# Shaping a minibinder against TusC

Our target is bacterial TusC, a subunit of a sulfurtransferase complex.

Target sequence: MAKKVAIVVSKAPYGSAIMGEAFRAAMGLPSVGLETNVVLEGDAVFALLKNQKPKEALDFGSLHDAWLQFEDYGFSLYVHKPSVEARGLTCEQLSHCQTLDDAEFKKMLRDMDAILRF

Starting minibinder: SFEEIIKKAFSDFSKFGIDLEVYLKTDDDGVKYYVIDLQFGDRSITLYLREEFVDSSDDSDALKSVLYLLKQFFESIGNDEIEDFFDELLDEV

This is the structural model for those sequences.
């Protein structure tokens, strides 16, 4: 049985259901005993922007609040630092900003038994 | 082989409109992964499994890991027939 897993989310929080599906996996996998590590990269980093309006953002803000419960669900949450920088964002603009650079991200993925990419 | 085990286990997925491919991939640093690509409607996910992990597991444990990981994705979609399929297959493994 896999013991260490990563969930990598690359799609924006709007325009599809894919991020909600990724969150459901992140919520469920710790409960079956898997060390679960979530990395938001690419446009997925927008999910953590401060000052969102959930009702007007097509559930965008509800995913923001959901991701911030990561400690209660028992998974770790990271953002890919180059993805944040490439979009002109800073950590102060994000409600949670635990970063991985490219080398740290690669090292993390190498330590995993399995990687789910959404 | 692991690829044949996966293809056999999921051979009925076409009934649900799910396309599944499985293959071995080597990255730029020579690290090998089994790759399981799933397409369901406008949704797709990719599961990577370290070859080292698969090869050190017996076939039953490797298949169970795949089933648990993919079940999480399909539960979020909420299709009862697909969820029943996963539960039935897990009972057989």
């Amino acid at each position: 049985m896999a013991k260490k897993v990563a969930i990598v989310v690359s799609k924006a929080p709007y325009g599809s259901a894919i991020m909600g599906e990724a969150f459901r996996a992140a919520m469920g996998l710790p409960s079956v005993g898997l060390e679960t590590n979530v990395v938001l990269e690419g446009d997925a980093v927008f999910a953590l922007l401060k000052n969102q309006k959930p009702k007007e953002a097509l559930d965008f803000g509800s995913l923001h609040d959901a991701w911030l419960q990561f400690e209660d669900y028992g998974f770790s949450l990271y953002v890919h630092k180059p993805s944040v920088e490439a979009r002109g964002l800073t950590c102060e603009q994000l409600s949670h900003c635990q970063t991985l650079d490219d080398a740290e991200f690669k090292k993390m993925l190498r330590d995993m038994d399995a990687i789910l990419r959404f | 082989s692991f690829e044949e085990i996966i293809k056999k286990a999921f051979s009925d997925f076409s009934k649900f409109g799910i396309d599944l491919e499985v293959y071995l991939k080597t990255d730029d640093d020579g690290v090998k992964y089994y790759v399981i690509d799933l397409q369901f409607g406008d949704r797709s996910i990719t599961l990577y499994l370290r070859e080292e992990f698969v090869d050190s597991s017996d076939d039953s444990d490797a298949l169970k890991s795949v089933l648990y990981l993919l079940k999480q994705f399909f539960e979020s979609i909420g299709n009862d027939e697909i969820e029943d399929f996963f539960d039935e297959l897990l009972d057989e493994v």

Every structure and outcome here is a model's prediction, and none is an experimental result.

## Strand, helix and loop contacts

We begin with T46→Y/L69→N. T46, on the binder's third strand, shares a backbone hydrogen bond with target R117, while L69, on its third helix, rests against target V5, L29 and L116. With both mutations in the sequence, predicted affinity is far lower. Y46 keeps the backbone bond, but N69 only grazes the nonpolar patch. A polar amide probably suits that surface poorly, though either mutation could be responsible.

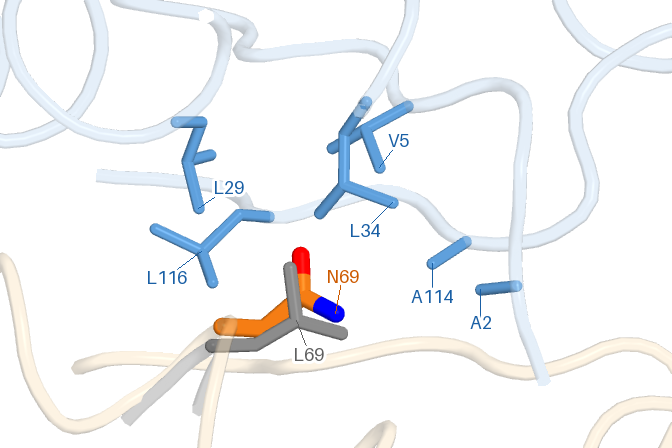
L69→N near target V5, L29 and L116, with the old side chain gray, the new one orange and target residues blue. Each close-up shows one of several predicted models, with close polar atoms joined by dashes; the text follows the consensus of the predictions, so the two can differ.

Next comes D29→R, in a binder loop where the aspartate forms salt bridges with target K106 and R110. The effect on the modelled hold? It is looser. The bridges vanish and the arginine sits near target R110, so attraction has likely turned into repulsion.

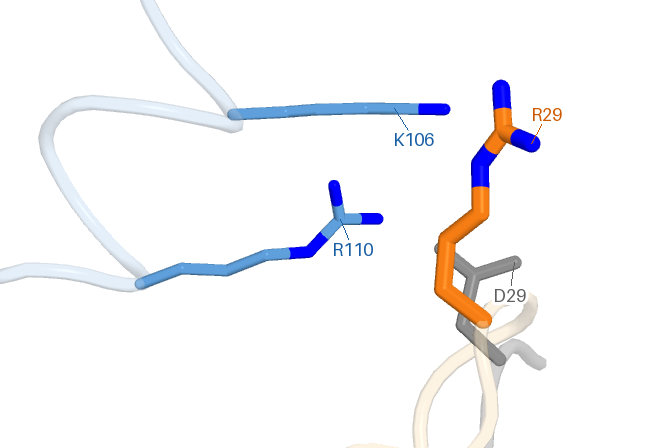
D29→R with target K106 and R110.

Now take V31→I, on the binder's second strand, where valine just brushes target R110. Predicted binding is essentially preserved. Isoleucine makes the same glancing contact, so the extra carbon seems to find little to do.

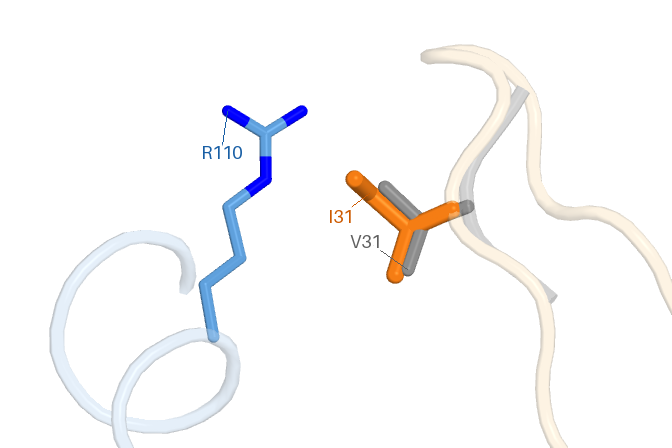
V31→I beside target R110.

## Around target R110 and D113

Our next trial is R50→H/L69→F. Binder R50, on the third strand, lies against target D113 and hydrogen-bonds to the backbones of target R110 and D113; binder L69 covers the nonpolar patch. Once these are in, computed affinity is lower. H50 keeps the D113 bond but trades the R110 bond for bonds to target L109 and M112. F69 reaches more of the patch, while binder Q72 loses target A25 and G28. The ring may crowd its neighbours, but we cannot separate the two effects.

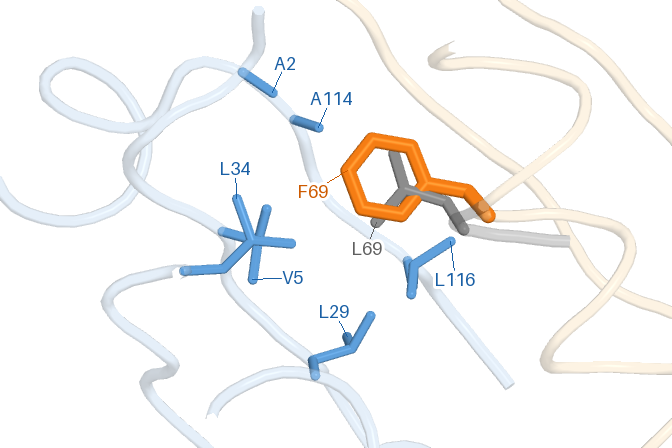
L69→F among target A2, V5, L29, L34, A114 and L116.

What about R50→K alone, replacing the arginine that bonds to target R110 and D113? The predicted hold is neither appreciably tighter nor looser. Lysine keeps both hydrogen bonds, suggesting that another long, positive side chain can do this job.

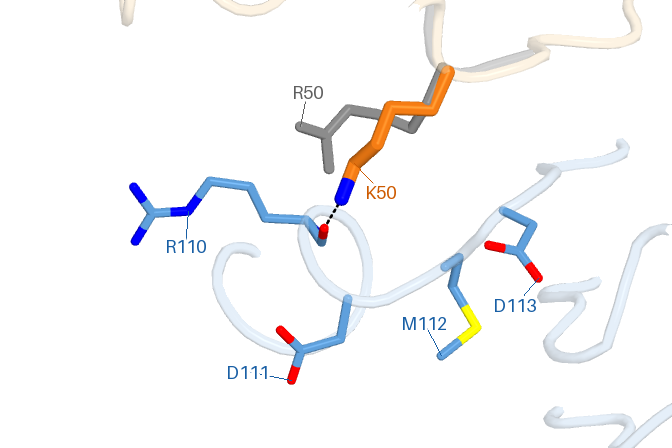
R50→K alongside target R110 through D113.

In S44→A/I77→E, the binder's third-strand serine has no lasting contact with the target, and its third-helix isoleucine skims target E21. Modelled binding is impaired. A44 also stays clear of the target, but E77 brings negative charge near target E21, and binder L69 and Q72 lose contacts. Repulsion is plausible, though neither mutation is tested alone.

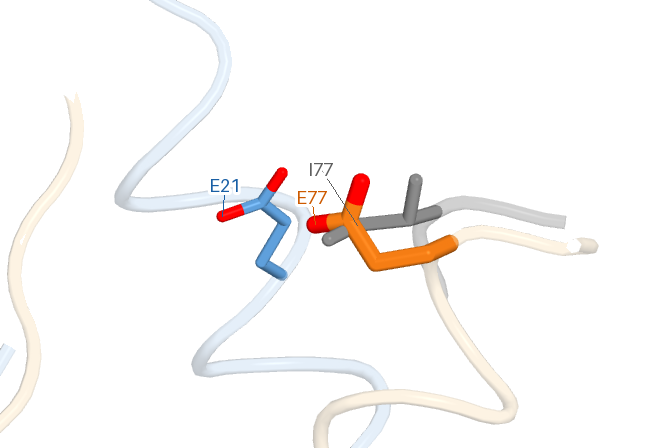
I77→E near target E21.

Now consider R50→L/S76→L. Binder R50 bonds to target R110 and D113, and S76, on the third helix, leans on target E21 and R24. With the leucines in place, predicted affinity is lower. L50 keeps the backbone pairing with D113 but has no side-chain donor for the R110 backbone. L76 touches the same residues as serine, while other contacts along that helix fall away. Either could account for the cost.

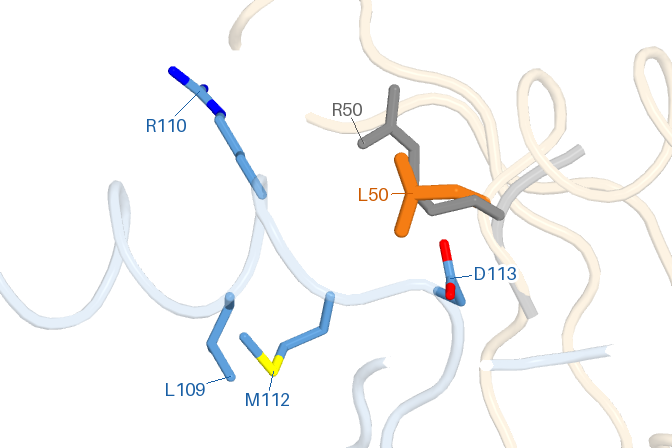
R50→L with target L109, R110, M112 and D113.

Next is D29→E/F53→P. Binder D29 bridges to target K106 and R110, while F53, on the second helix, covers target M1, A2 and D113. The computed hold becomes much looser. E29 retains only the R110 bridge, and P53 hardly reaches D113. Proline also lacks a backbone NH and may distort the helix, although this pair cannot assign blame.

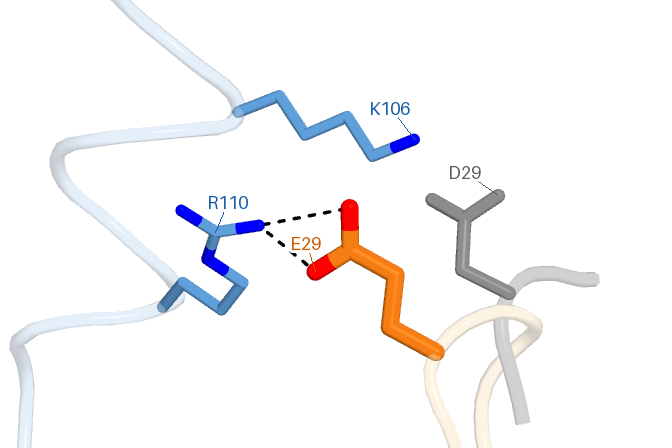
D29→E with target K106 and R110.

So what does D29→E do alone, where the aspartate pairs with target K106 and R110? Binding is predicted to stay about the same. Glutamate makes both bridges, so charge appears to matter more than length. That also points to proline as the main problem in the previous trial.

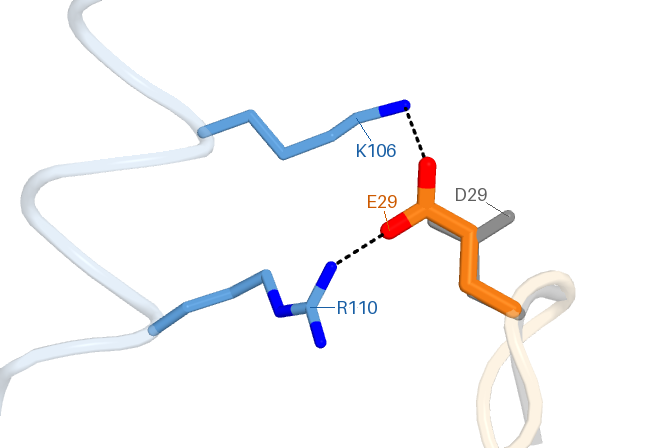
The single mutation D29→E facing target K106 and R110.

Let's try F53→R, replacing the ring that lies over target M1, A2 and D113. With arginine in the sequence, predicted affinity is higher, and this becomes our baseline. R53 still touches M1 and D113, and now forms a salt bridge with D113. Matching that negative charge apparently outweighs losing contact with target A2 and a few contacts elsewhere.

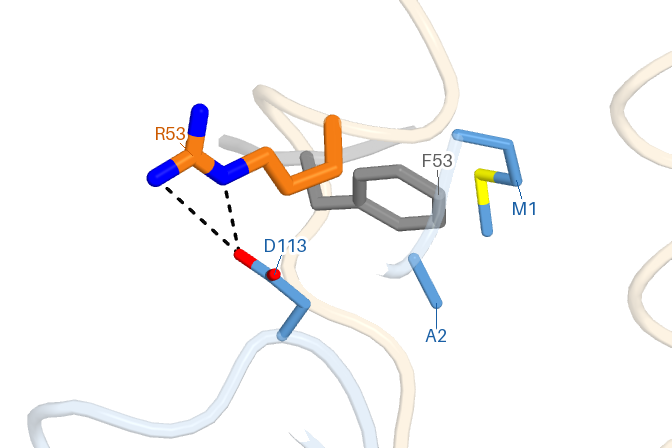
F53→R with target M1, A2 and D113.

## The binder's helices

We turn to L70→K, on the third helix, where leucine has only a faint contact with target L116. The modelled hold is far looser. Lysine makes no persistent contact, the binder settles in a different position, and its L69 loses target V5. So faint a contact hardly explains this; perhaps the leucine supports the binder's own core, where a charge would be costly.

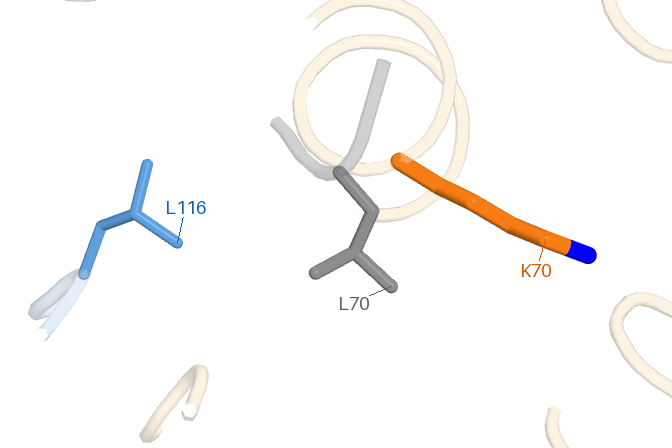
L70→K near target L116.

In R53→K/Q72→D, binder R53 touches target M1 and bridges to D113, while Q72, on the third helix, lies along target E21, R24 and A25. Predicted binding is roughly preserved, so the baseline stays. K53 keeps the salt bridge, and D72 retains only A25. The positive charge may be what counts at 53, with some latitude at 72.

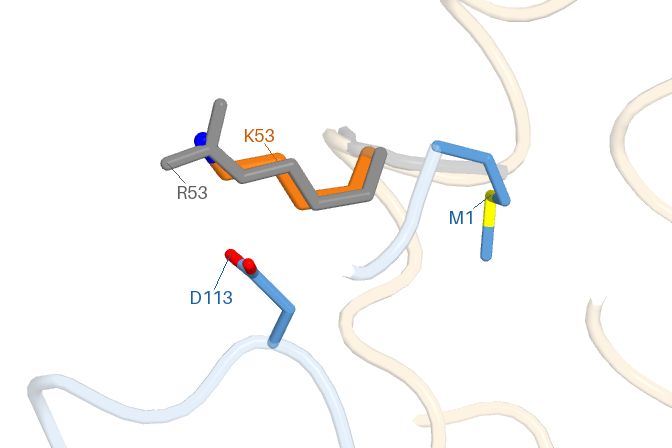
R53→K with target M1 and D113.

Now L69→A shortens the binder side chain that meets target V5, L29 and L116. Once alanine is in, computed affinity is far lower. It scarcely reaches target L29, and binder R50 loses its backbone bond to target D113. Leucine probably fills a space that helps seat the whole interface, which also fits the earlier trials containing asparagine and phenylalanine.

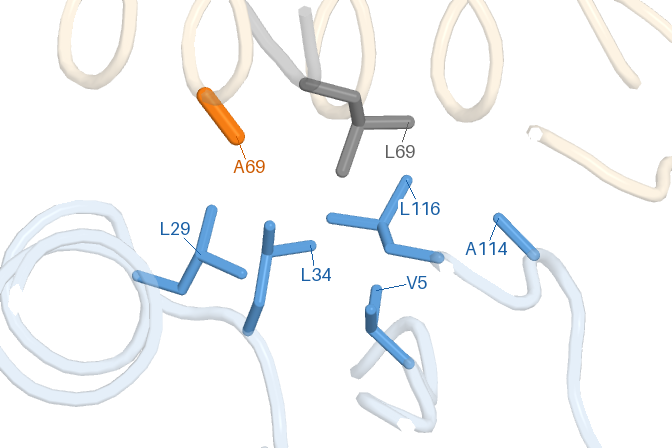
L69→A facing target V5, L29, L34, A114 and L116.

## The third strand and its neighbours

Take D29→L/L47→F. Binder D29 supplies the bridges to target K106 and R110, and L47, on the third strand, sits against target L116. The effect on the predicted hold? It is much looser. The new loop leucine touches R110 but cannot form salt bridges, while F47 still meets L116. Lost charge pairing is a likely contributor, and the ring's bulk may be another.

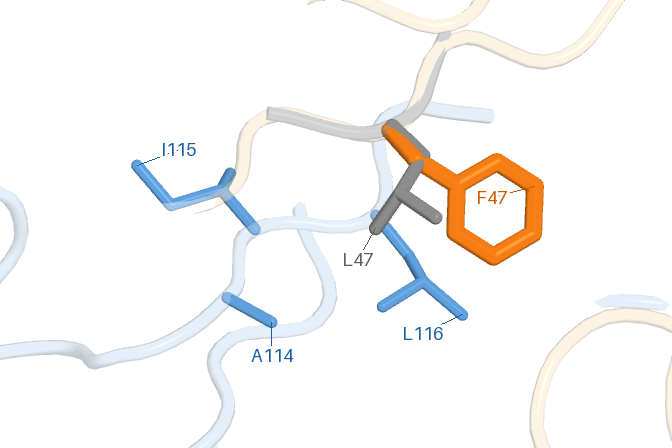
L47→F beside target A114, I115 and L116.

Next we have Y48→E/R50→K, both on the binder's third strand. Y48 rests on target I115 and pairs with its backbone; R50 bonds to target R110 and D113. Predicted binding is improved, and both mutations join R53 in the baseline. The backbone bonds survive, and E48 gains a salt bridge with target R117. Since R50→K alone changed little in the starting design, that bridge is the likelier source of the gain.

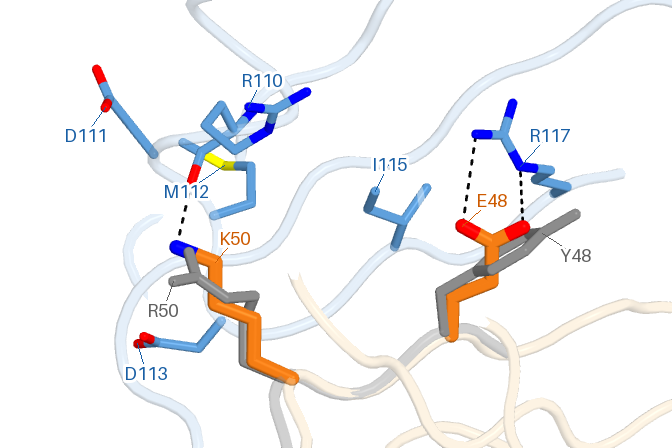
Y48→E/R50→K with target R110, D113, I115 and R117.

Consider T46→S/S76→A. Binder T46 pairs with the backbone of target R117, and binder S76 now touches target E21. With these in the sequence, modelled affinity is far lower. S46 keeps its bond, but A76 leaves E21, binder K50 loses its pairing with target D113, and binder L69 loses target V5. Both small changes could be unsettling the fit.

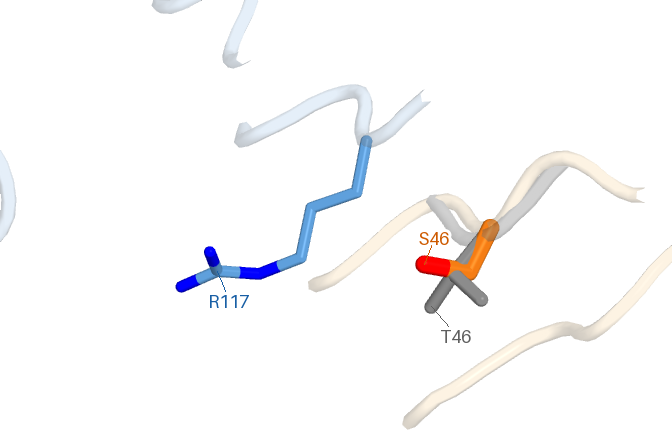
T46→S opposite target R117.

In V31→I/T46→D, binder V31 now has no consistent target contact, while T46 makes its backbone bond with target R117. The computed hold is much looser. I31 stays out of contact and D46 keeps the bond, so their contacts offer no explanation. V31→I was tolerated earlier, which casts suspicion on aspartate, a poorer strand former than threonine.

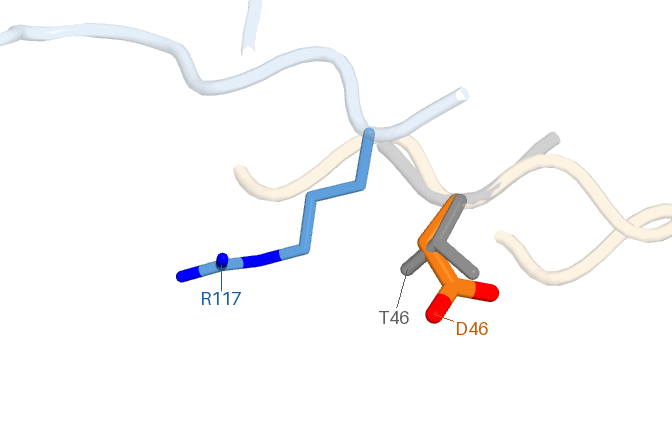
T46→D opposite target R117.

## The interface as a whole

The best design carries Y48→E/R50→K/F53→R, and it is predicted to bind more tightly than the start, with a confidently modelled interface.

Its sequence: SFEEIIKKAFSDFSKFGIDLEVYLKTDDDGVKYYVIDLQFGDRSITLELKEERVDSSDDSDALKSVLYLLKQFFESIGNDEIEDFFDELLDEV

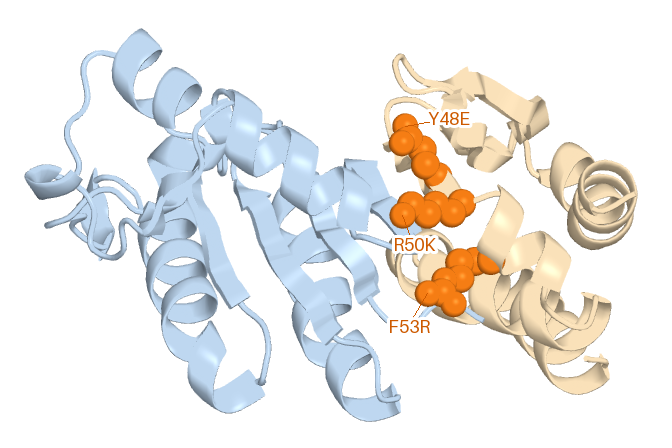
The final complex, with the target pale blue, the binder pale orange and side chains that differ from the start as orange spheres.

So what does TusC want? The predictions favor a binder strand whose positions 46, 48 and 50 pair with the backbones of target R117, I115 and D113. Binder I45, L47 and L49 provide nonpolar contact alongside, and leucine at 69 covers target V5 and L29. Around these, they favor complementary charges: an acid at binder 29 for target R110, glutamate at 48 for target R117, and a positive side chain at 53 for target D113, with binder R43 bridging to target E21. At binder 50, lysine or arginine can reach the backbone of target R110.

The predictions argue against a positive charge at binder 29, shrinking L69, or putting lysine at 70. With less certainty, because these mutations come in pairs, they also disfavor proline at 53, an acid at 77, a polar or aromatic residue at 69, and replacing the threonine at 46.